# Shaping a minibinder for HflD, substitution by substitution

The target is a homolog of the high frequency lysogenization protein HflD, from Pseudomonadota bacteria. The sequence used here may be a single domain of it.

The binding site has two parts. One is a helical surface where hydrophobic residues such as I89, L190 and L191 lie among basic ones such as R86, K97 and R187. The other is a strand, I148 to Q151, whose backbone is available for pairing. All structures and effects described here are computed predictions, not measurements.

Target sequence: MSQSLSDRCLALAGVFQSALLVREYAHNGRADSAERETLIRSLLITDPASTAEVYGGVEPLRRGLEGLIQRLGGGRGAAPEMETTRYAIALLHLAHKLQRRRDLMDILAEGITQAKHQAEYFSPAHENVIAALADLYQQTVSTLTPRIMVQGEAAVLGNPDNQNWIRALLLAGIRSAVLWEQSGGRRWQLLVRRKALLQAARSLLETTGTAV

Starting binder, 76 residues: MAARLRSMSLRERLRVLYYAFRDVLFGDDVDDGIDEEDREEDMLDAFILLEFHGDLETVVRYRDALRRRGLPKVRF

Predicted complex (target, then binder):
Amino acid sequence: MSQSLSDRCLALAGVFQSALLVREYAHNGRADSAERETLIRSLLITDPASTAEVYGGVEPLRRGLEGLIQRLGGGRGAAPEMETTRYAIALLHLAHKLQRRRDLMDILAEGITQAKHQAEYFSPAHENVIAALADLYQQTVSTLTPRIMVQGEAAVLGNPDNQNWIRALLLAGIRSAVLWEQSGGRRWQLLVRRKALLQAARSLLETTGTAV
Amino acid sequence: MAARLRSMSLRERLRVLYYAFRDVLFGDDVDDGIDEEDREEDMLDAFILLEFHGDLETVVRYRDALRRRGLPKVRF
């Protein structure tokens, strides 16, 4: 198995992690603090030495990786898993379209640099950083079609702070989807290379020292 | 259907399957996108969703549950 297959599988797990956190945010108005911070930090690492460095290792993406393994293994999903899958597929699609738009990619690069400076001054999960990332998502990804339709509780989705977190997490998912493509990932592989991806995902999960 | 699908190009097969499942997967008679490339990308996504969940019946039940639940939807 190539290093690029392992790297793209990890990035794909990042896409699924972002998607499941968006689902949880949309329904509950919150998500696991460590998991959301991992994804925010992933946006701010602009020159990683490895794909795993983007996430601080493999372990922080454990739930995304487990969800990906279930989907690649053909298990039936309940409604929450289908919401997660729908968001993940949309993130992969939009990231593909986004990379064709040099103007939007330039806006993203500059905005991430500014958000990184803010995160160093405040902290990565500070409300000012999250708001800046949400604005960046609106200036770039939201101008593309299709727009990601997120369902959830009305009071949650109507709250500007929750909207900021959802947009920031979606942007992190876009970053993971870009990494997926940079590592050789393409959406058609999810139809015809499922066994290879599944094996890579299981191998990655084994490196986390699972104590289940 | 399997024999006819084998005689078609990959693009044509994706297109046939998309239209066969469109009403089931998305439940939308109105299509905002008239771009042929967008439809082909939507077909690929629909196939990936189907493959991830193992069968069409499960996807149909999810769509129907979404419609009946009436939860607010926000476009991001």

The binder lays its third helix across the helical surface, with help from Y62 in its fourth helix, and pairs its C-terminal strand with the target's strand. Each round makes substitutions in the running best, which at first is this starting binder, and is compared with it.

## Round 1: F52D

F52, in the binder's third helix, rests against target F16, R71, L72, T85 and L190, and its backbone hydrogen-bonds to R71. With aspartate there, the design is expected to be a weaker binder, and the substitution is dropped.

The variant has no reliably predicted pose, so its contacts are unknown. A short, charged side chain is probably a poor substitute for a ring in these largely nonpolar surroundings.

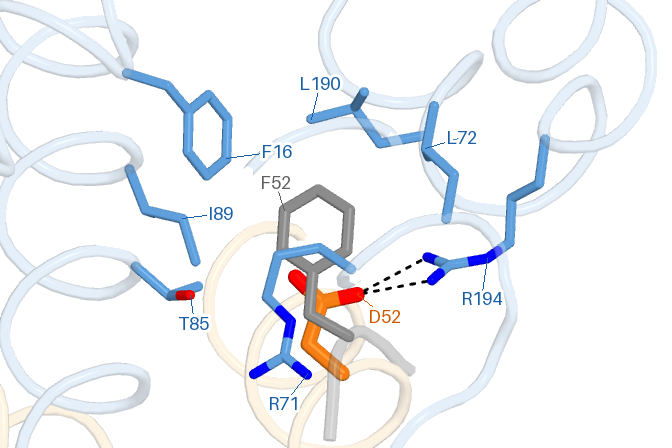
Binder F52D near target F16, R71, L72 and L190, with the old side chain in gray, the new one in orange and target residues in blue. Each close-up shows one of several predicted models, with close polar atoms joined by dashes; only those that persist from model to model count as bonds in the text.

## Round 2: E41R + V59P + Y62R

In the third helix, binder E41 forms a salt bridge with target R187. In the fourth, V59 grazes target M82, while Y62 lies against target A79 and M82 and hydrogen-bonds to R86. The combination is expected to give a weaker binder and is set aside.

The prediction cannot place this variant with confidence, and any of the substitutions could be responsible. Arginine at 41 may repel target R187, proline may distort the helix, and arginine at 62 would bring positive charge toward target R86.

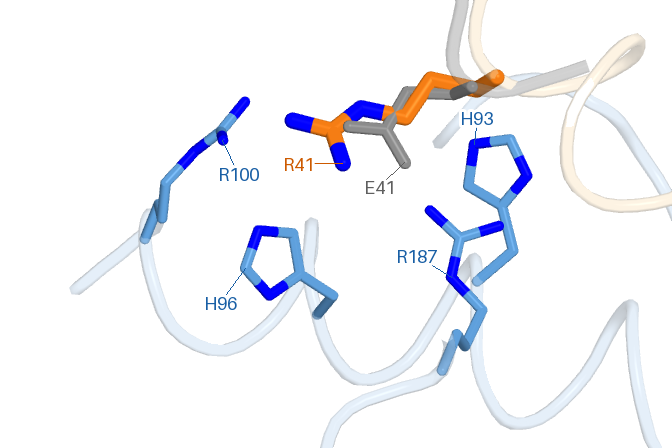
Binder E41R with target H93, H96, R100 and R187.

## Round 3: F52Y + L66H + R75E

Binder F52 gains a hydroxyl in its niche by target F16, L72 and L190. L66, in the fourth helix, only brushes target Q151, and R75, in the strand, leans on target R147 and makes a backbone hydrogen bond to it. A weaker binder is expected, so the running best stands.

No dependable pose emerges. The hydroxyl may be hard to bury, or glutamate may suit the strand less well, but this round cannot separate the effects.

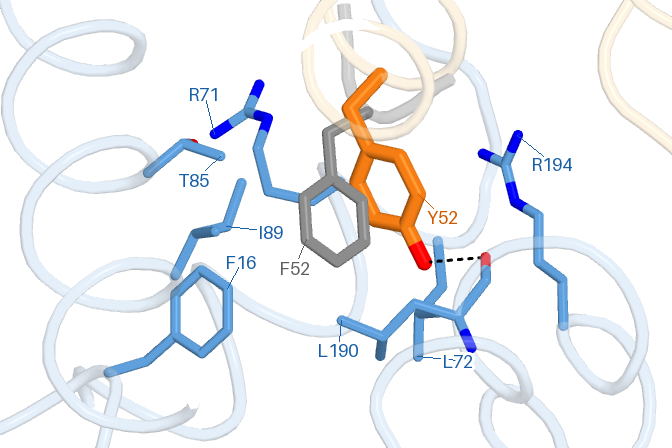
Binder F52Y among target F16, R71, L72, T85 and L190.

## Round 4: I48V + F76D

I48, in the binder's third helix, nestles among target I89, R187, L190 and L191. The terminal F76 touches target V150, Q163, I166, R167 and L170, while its backbone hydrogen-bonds to Y137 and I148. This variant is expected to be a much weaker binder and is discarded.

Its placement is uncertain. Valine shortens a central hydrophobic side chain and aspartate brings charge to a mostly nonpolar pocket, so both parts of the interface may suffer together.

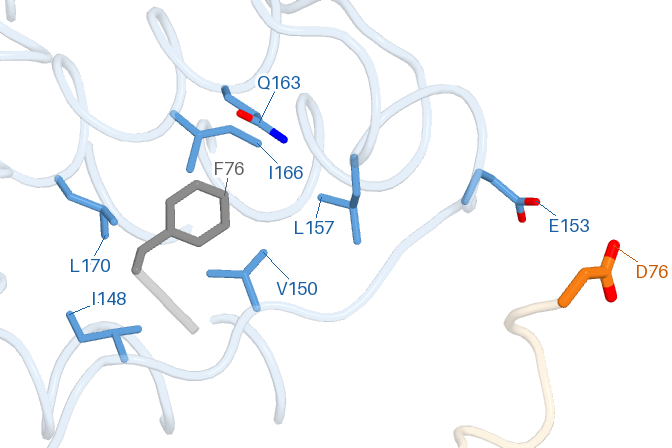
Binder F76D, laid onto the earlier design's pose, with target I148, V150, I166 and L170.

## Round 5: D38S + F52R + R75I

Binder D38, early in the third helix, makes a salt bridge with target K97. F52 occupies the niche by target L72 and L190, and R75 lies along target R147. Replacing all three is expected to make a weaker binder, and none of the substitutions is kept.

Without a trustworthy pose, the reasons are guesses. Serine cannot form the salt bridge, and arginine at 52 would sit uncomfortably among the target's leucines and its R71.

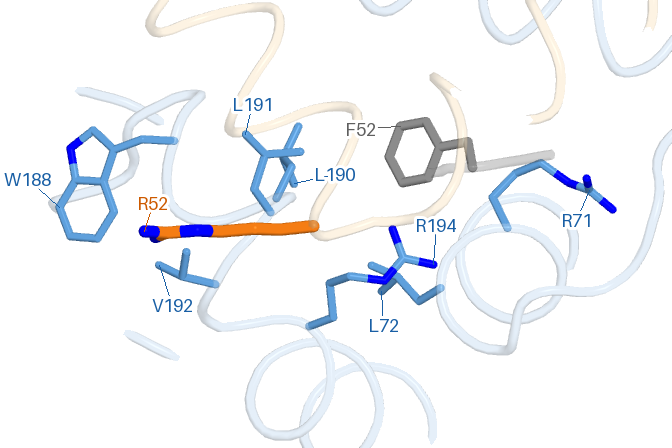
Binder F52R, laid onto the earlier design's pose, with target R71, L72, L190 and R194.

## Round 6: F52E + H53N + F76S

Binder H53 touches target R71, E81, M82 and T85, hydrogen-bonding to R71 and T85. It changes along with its neighbor F52, by target L72, and with F76, by target V150 and L170. The result is expected to be a far weaker binder, leaving the running best in place.

The new contacts cannot be read with confidence. Replacing three rings with smaller polar or charged groups plausibly removes too much packing, though the share of each is unknown.

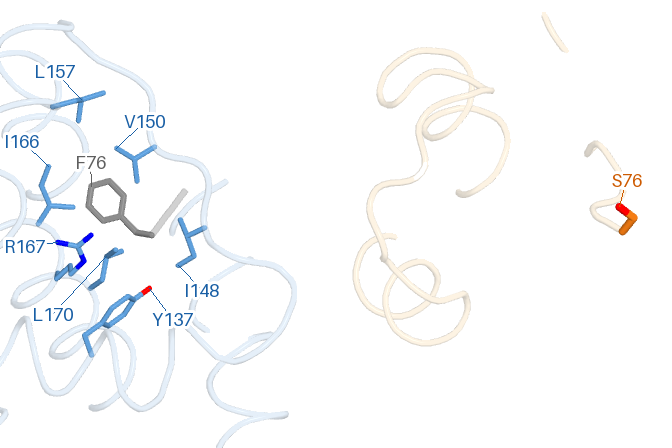
Binder F76S, laid onto the earlier design's pose, with target Y137, V150, R167 and L170.

## Round 7: L66H

Binder L66, at the very edge of contact with target Q151, now changes alone. The variant is expected to bind about as well as the running best and is not adopted.

Histidine meets target Q151 and hydrogen-bonds to it, and the backbone of binder V24 gains a hydrogen bond to target R86. Such bonds may do little more than replace bonds to water. The result also suggests that round 3's loss owed more to F52Y or R75E.

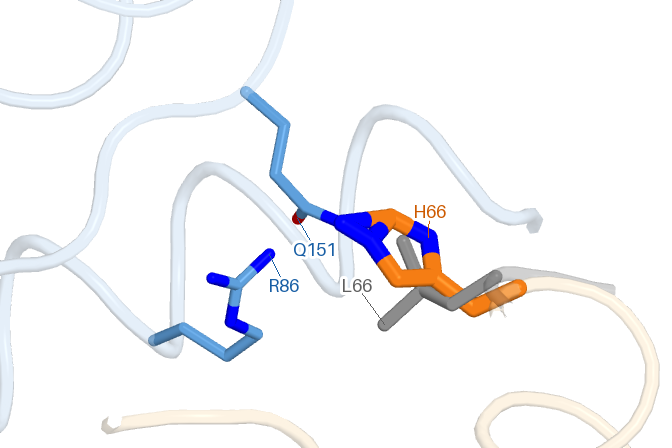
Binder L66H with target R86 and Q151.

## Round 8: F47V + L49P

Both positions are in the binder's third helix, where F47 covers target L191 and L49 contacts target T85 and I89. Together the substitutions are expected to yield a weaker binder, and they are dropped.

There is no reliable pose to inspect. Proline, which lacks the backbone NH that a helix needs, is a likely culprit, although valine may also cover target L191 less well.

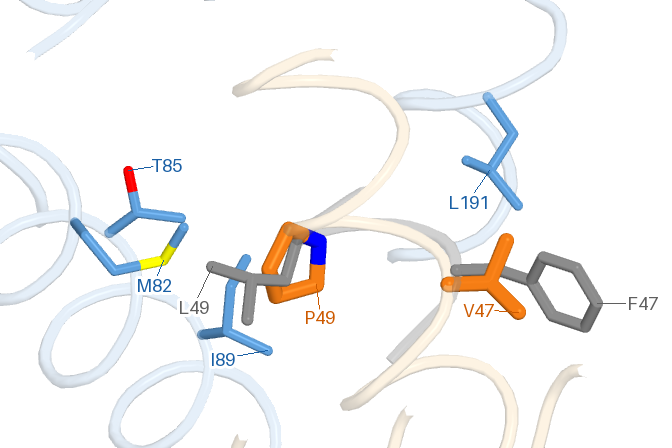
Binder L49P and F47V with target M82, T85, I89 and L191.

## Round 9: D42I

D42, in the binder's third helix, makes only glancing contact with target H93. With isoleucine, the design is expected to be a much stronger binder, and it becomes the running best.

I42 scarcely reaches target H93 either. Elsewhere, binder F52 gains contact with target R194, and binder Y62 settles against target R86. These small changes do not explain so large a gain. Removing an aspartate may steady this acidic helix, since aspartate is a poor helix former and repels nearby carboxylates.

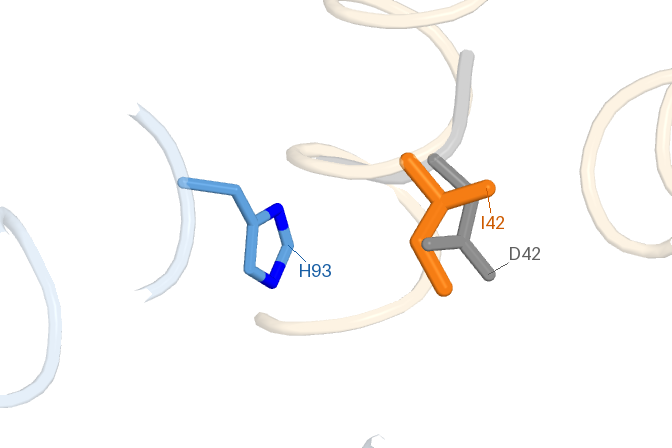
Binder D42I beside target H93.

## Round 10: F76N

In the running best, binder F76 contacts target Y137, V150, Q163, I166, R167 and L170. The asparagine variant is expected to be neither a stronger nor a weaker binder to any clear degree, so phenylalanine stays.

N76 keeps the backbone bonds to target Y137 and I148, adds one to S142, hydrogen-bonds to R167 and still touches Y137 and L170. Polar bonds appear to compensate for lost packing, so the ring is not indispensable here.

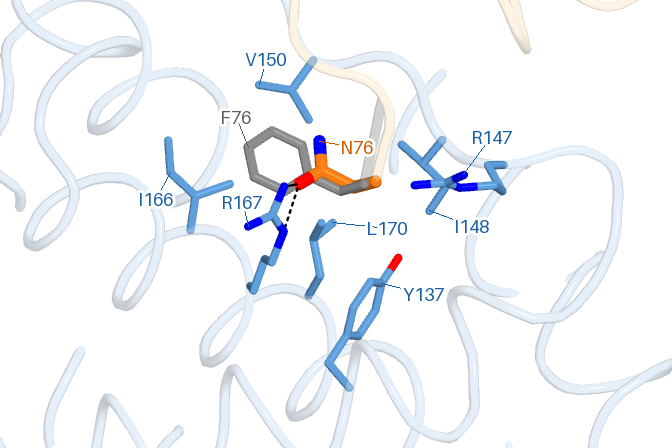
Binder F76N with target Y137, I148, R167 and L170.

## Round 11: L49F

Binder L49 faces target T85 and I89 from the third helix. Phenylalanine in its place is expected to make a stronger binder, and it is carried forward.

The ring keeps those contacts and extends to target M82, which binder T58 now also touches, while binder D45 loses its packing against target H93. The larger hydrophobic side chain probably fills space that leucine leaves open.

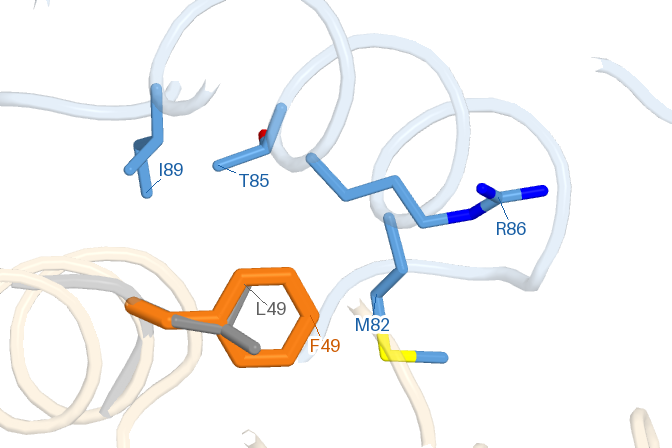
Binder L49F with target M82, T85, R86 and I89.

## Round 12: E41D + R75Y

Binder E41 holds its salt bridge with target R187, and binder R75 now rests on target R147 and M149. A stronger binder is expected from this pair, and both join the running best.

D41 keeps the salt bridge and also presses against target R187, while Y75 has the same partners as the arginine. Binder L25, F26 and V30 gain contacts with target I89, H93 and P146, respectively. Binder F52 loses target F16, and both F52 and H53 lose hydrogen bonds to target R71. Tyrosine may help by favoring a strand and removing positive charge beside target R147, but neither substitution is tested alone.

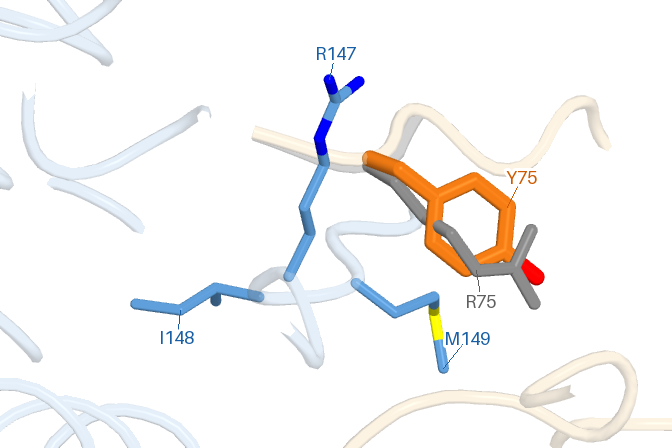
Binder R75Y with target R147, I148 and M149.

## Round 13: E51R + F76I

E51, in the binder's third helix, touches target L191, forms a salt bridge with R194 and has a backbone hydrogen bond to target R76. Binder F76 fills the pocket around target V150, I166 and L170. The variant is expected to be a weaker binder and is not kept.

R51 puts a positive charge close to target R194, and I76 no longer reaches target Q163 or I166. Binder F21 and L25 lose contact with target I89, although binder F52 and H53 recover the contacts lost in round 12. Turning attraction into repulsion is a plausible cause, and the reduced packing may contribute.

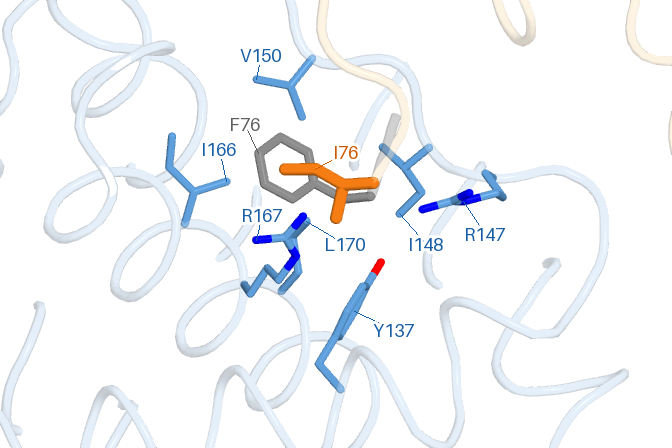
Binder F76I with target Y137, V150, I166, R167 and L170.

## Round 14: F26W + D41Y + R69Q

F26, in the binder's second helix, contacts target H93, P146 and R147. Binder D41 pairs with target R187, and R69, in the fourth helix, skims target H27 and Q151. This design is expected to be a stronger binder and takes over as the running best.

W26 keeps the old contacts and adds target A90, L94 and I148. Y41 gives up the salt bridge but lies against target H93, H96 and R187, hydrogen-bonding to H96. Q69 stays peripheral, and binder D35 gains a salt bridge with target K97. Broader aromatic coverage around target H93 probably outweighs some packing lost elsewhere, though no single substitution can take the credit.

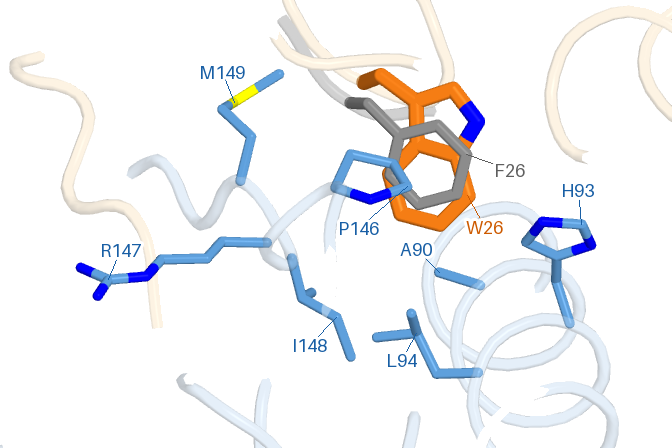
Binder F26W with target A90, H93, L94, P146, R147 and I148.

## Round 15: Y41E + F47I + L71R

Binder Y41 spans target H93, H96 and R187, and F47 covers target L191. Binder L71, in the loop before the strand, touches target G152 and makes a backbone hydrogen bond to Q151. A much weaker binder is expected, and the substitutions are rejected.

E41 restores the salt bridge with target R187 but loses the histidine contacts, while I47 still touches target L191. The new arginine hydrogen-bonds to target H27 instead of engaging Q151 and G152, and binder D35 loses its salt bridge with target K97. The drop may reflect both the missing tyrosine and a disturbed approach to the strand.

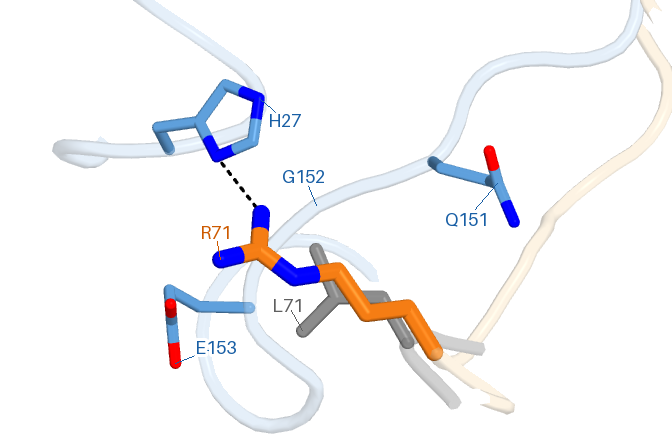
Binder L71R with target H27, Q151, G152 and E153.

## The final design

The best design overall comes from round 14. It differs from the start by F26W + E41Y + D42I + L49F + R69Q + R75Y and is expected to be a much stronger binder, with a confidently predicted interface.

Final sequence: MAARLRSMSLRERLRVLYYAFRDVLWGDDVDDGIDEEDREYIMLDAFIFLEFHGDLETVVRYRDALRRQGLPKVYF

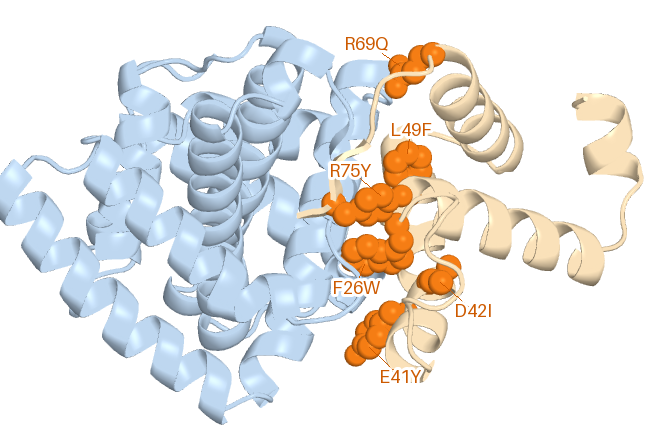
The whole final complex, with the target in pale blue, the binder in pale orange and side chains that differ from the start as orange spheres.

## What this target wants from a binder

The predictions favor a helix with a hydrophobic face: binder F47, I48, F49 and F52 against target L72, M82, I89, L190 and L191. Phenylalanine is preferred to leucine at 49. Isoleucine is strongly preferred to aspartate at 42, perhaps for the sake of the helix itself. Around this face, acidic binder residues at 35, 38, 45 and 51 complement target K97, R187 and R194.

They also favor aromatic side chains at binder 26 and 41, around target H93, and at 75, over target R147 and M149, although each is supported only in combination with other substitutions. The binder's strand pairs with the target through the backbone of residues 74 and 76, and position 76 accepts either phenylalanine's packing or asparagine's hydrogen bonds.

The predictions disfavor aspartate at binder 52, and every combination that replaces that phenylalanine also fares worse. With less certainty, because the substitutions come in groups, they argue against proline in the interface helices, arginine facing the target's arginines, aspartate or serine at 76, and disturbing the loop that leads into the strand.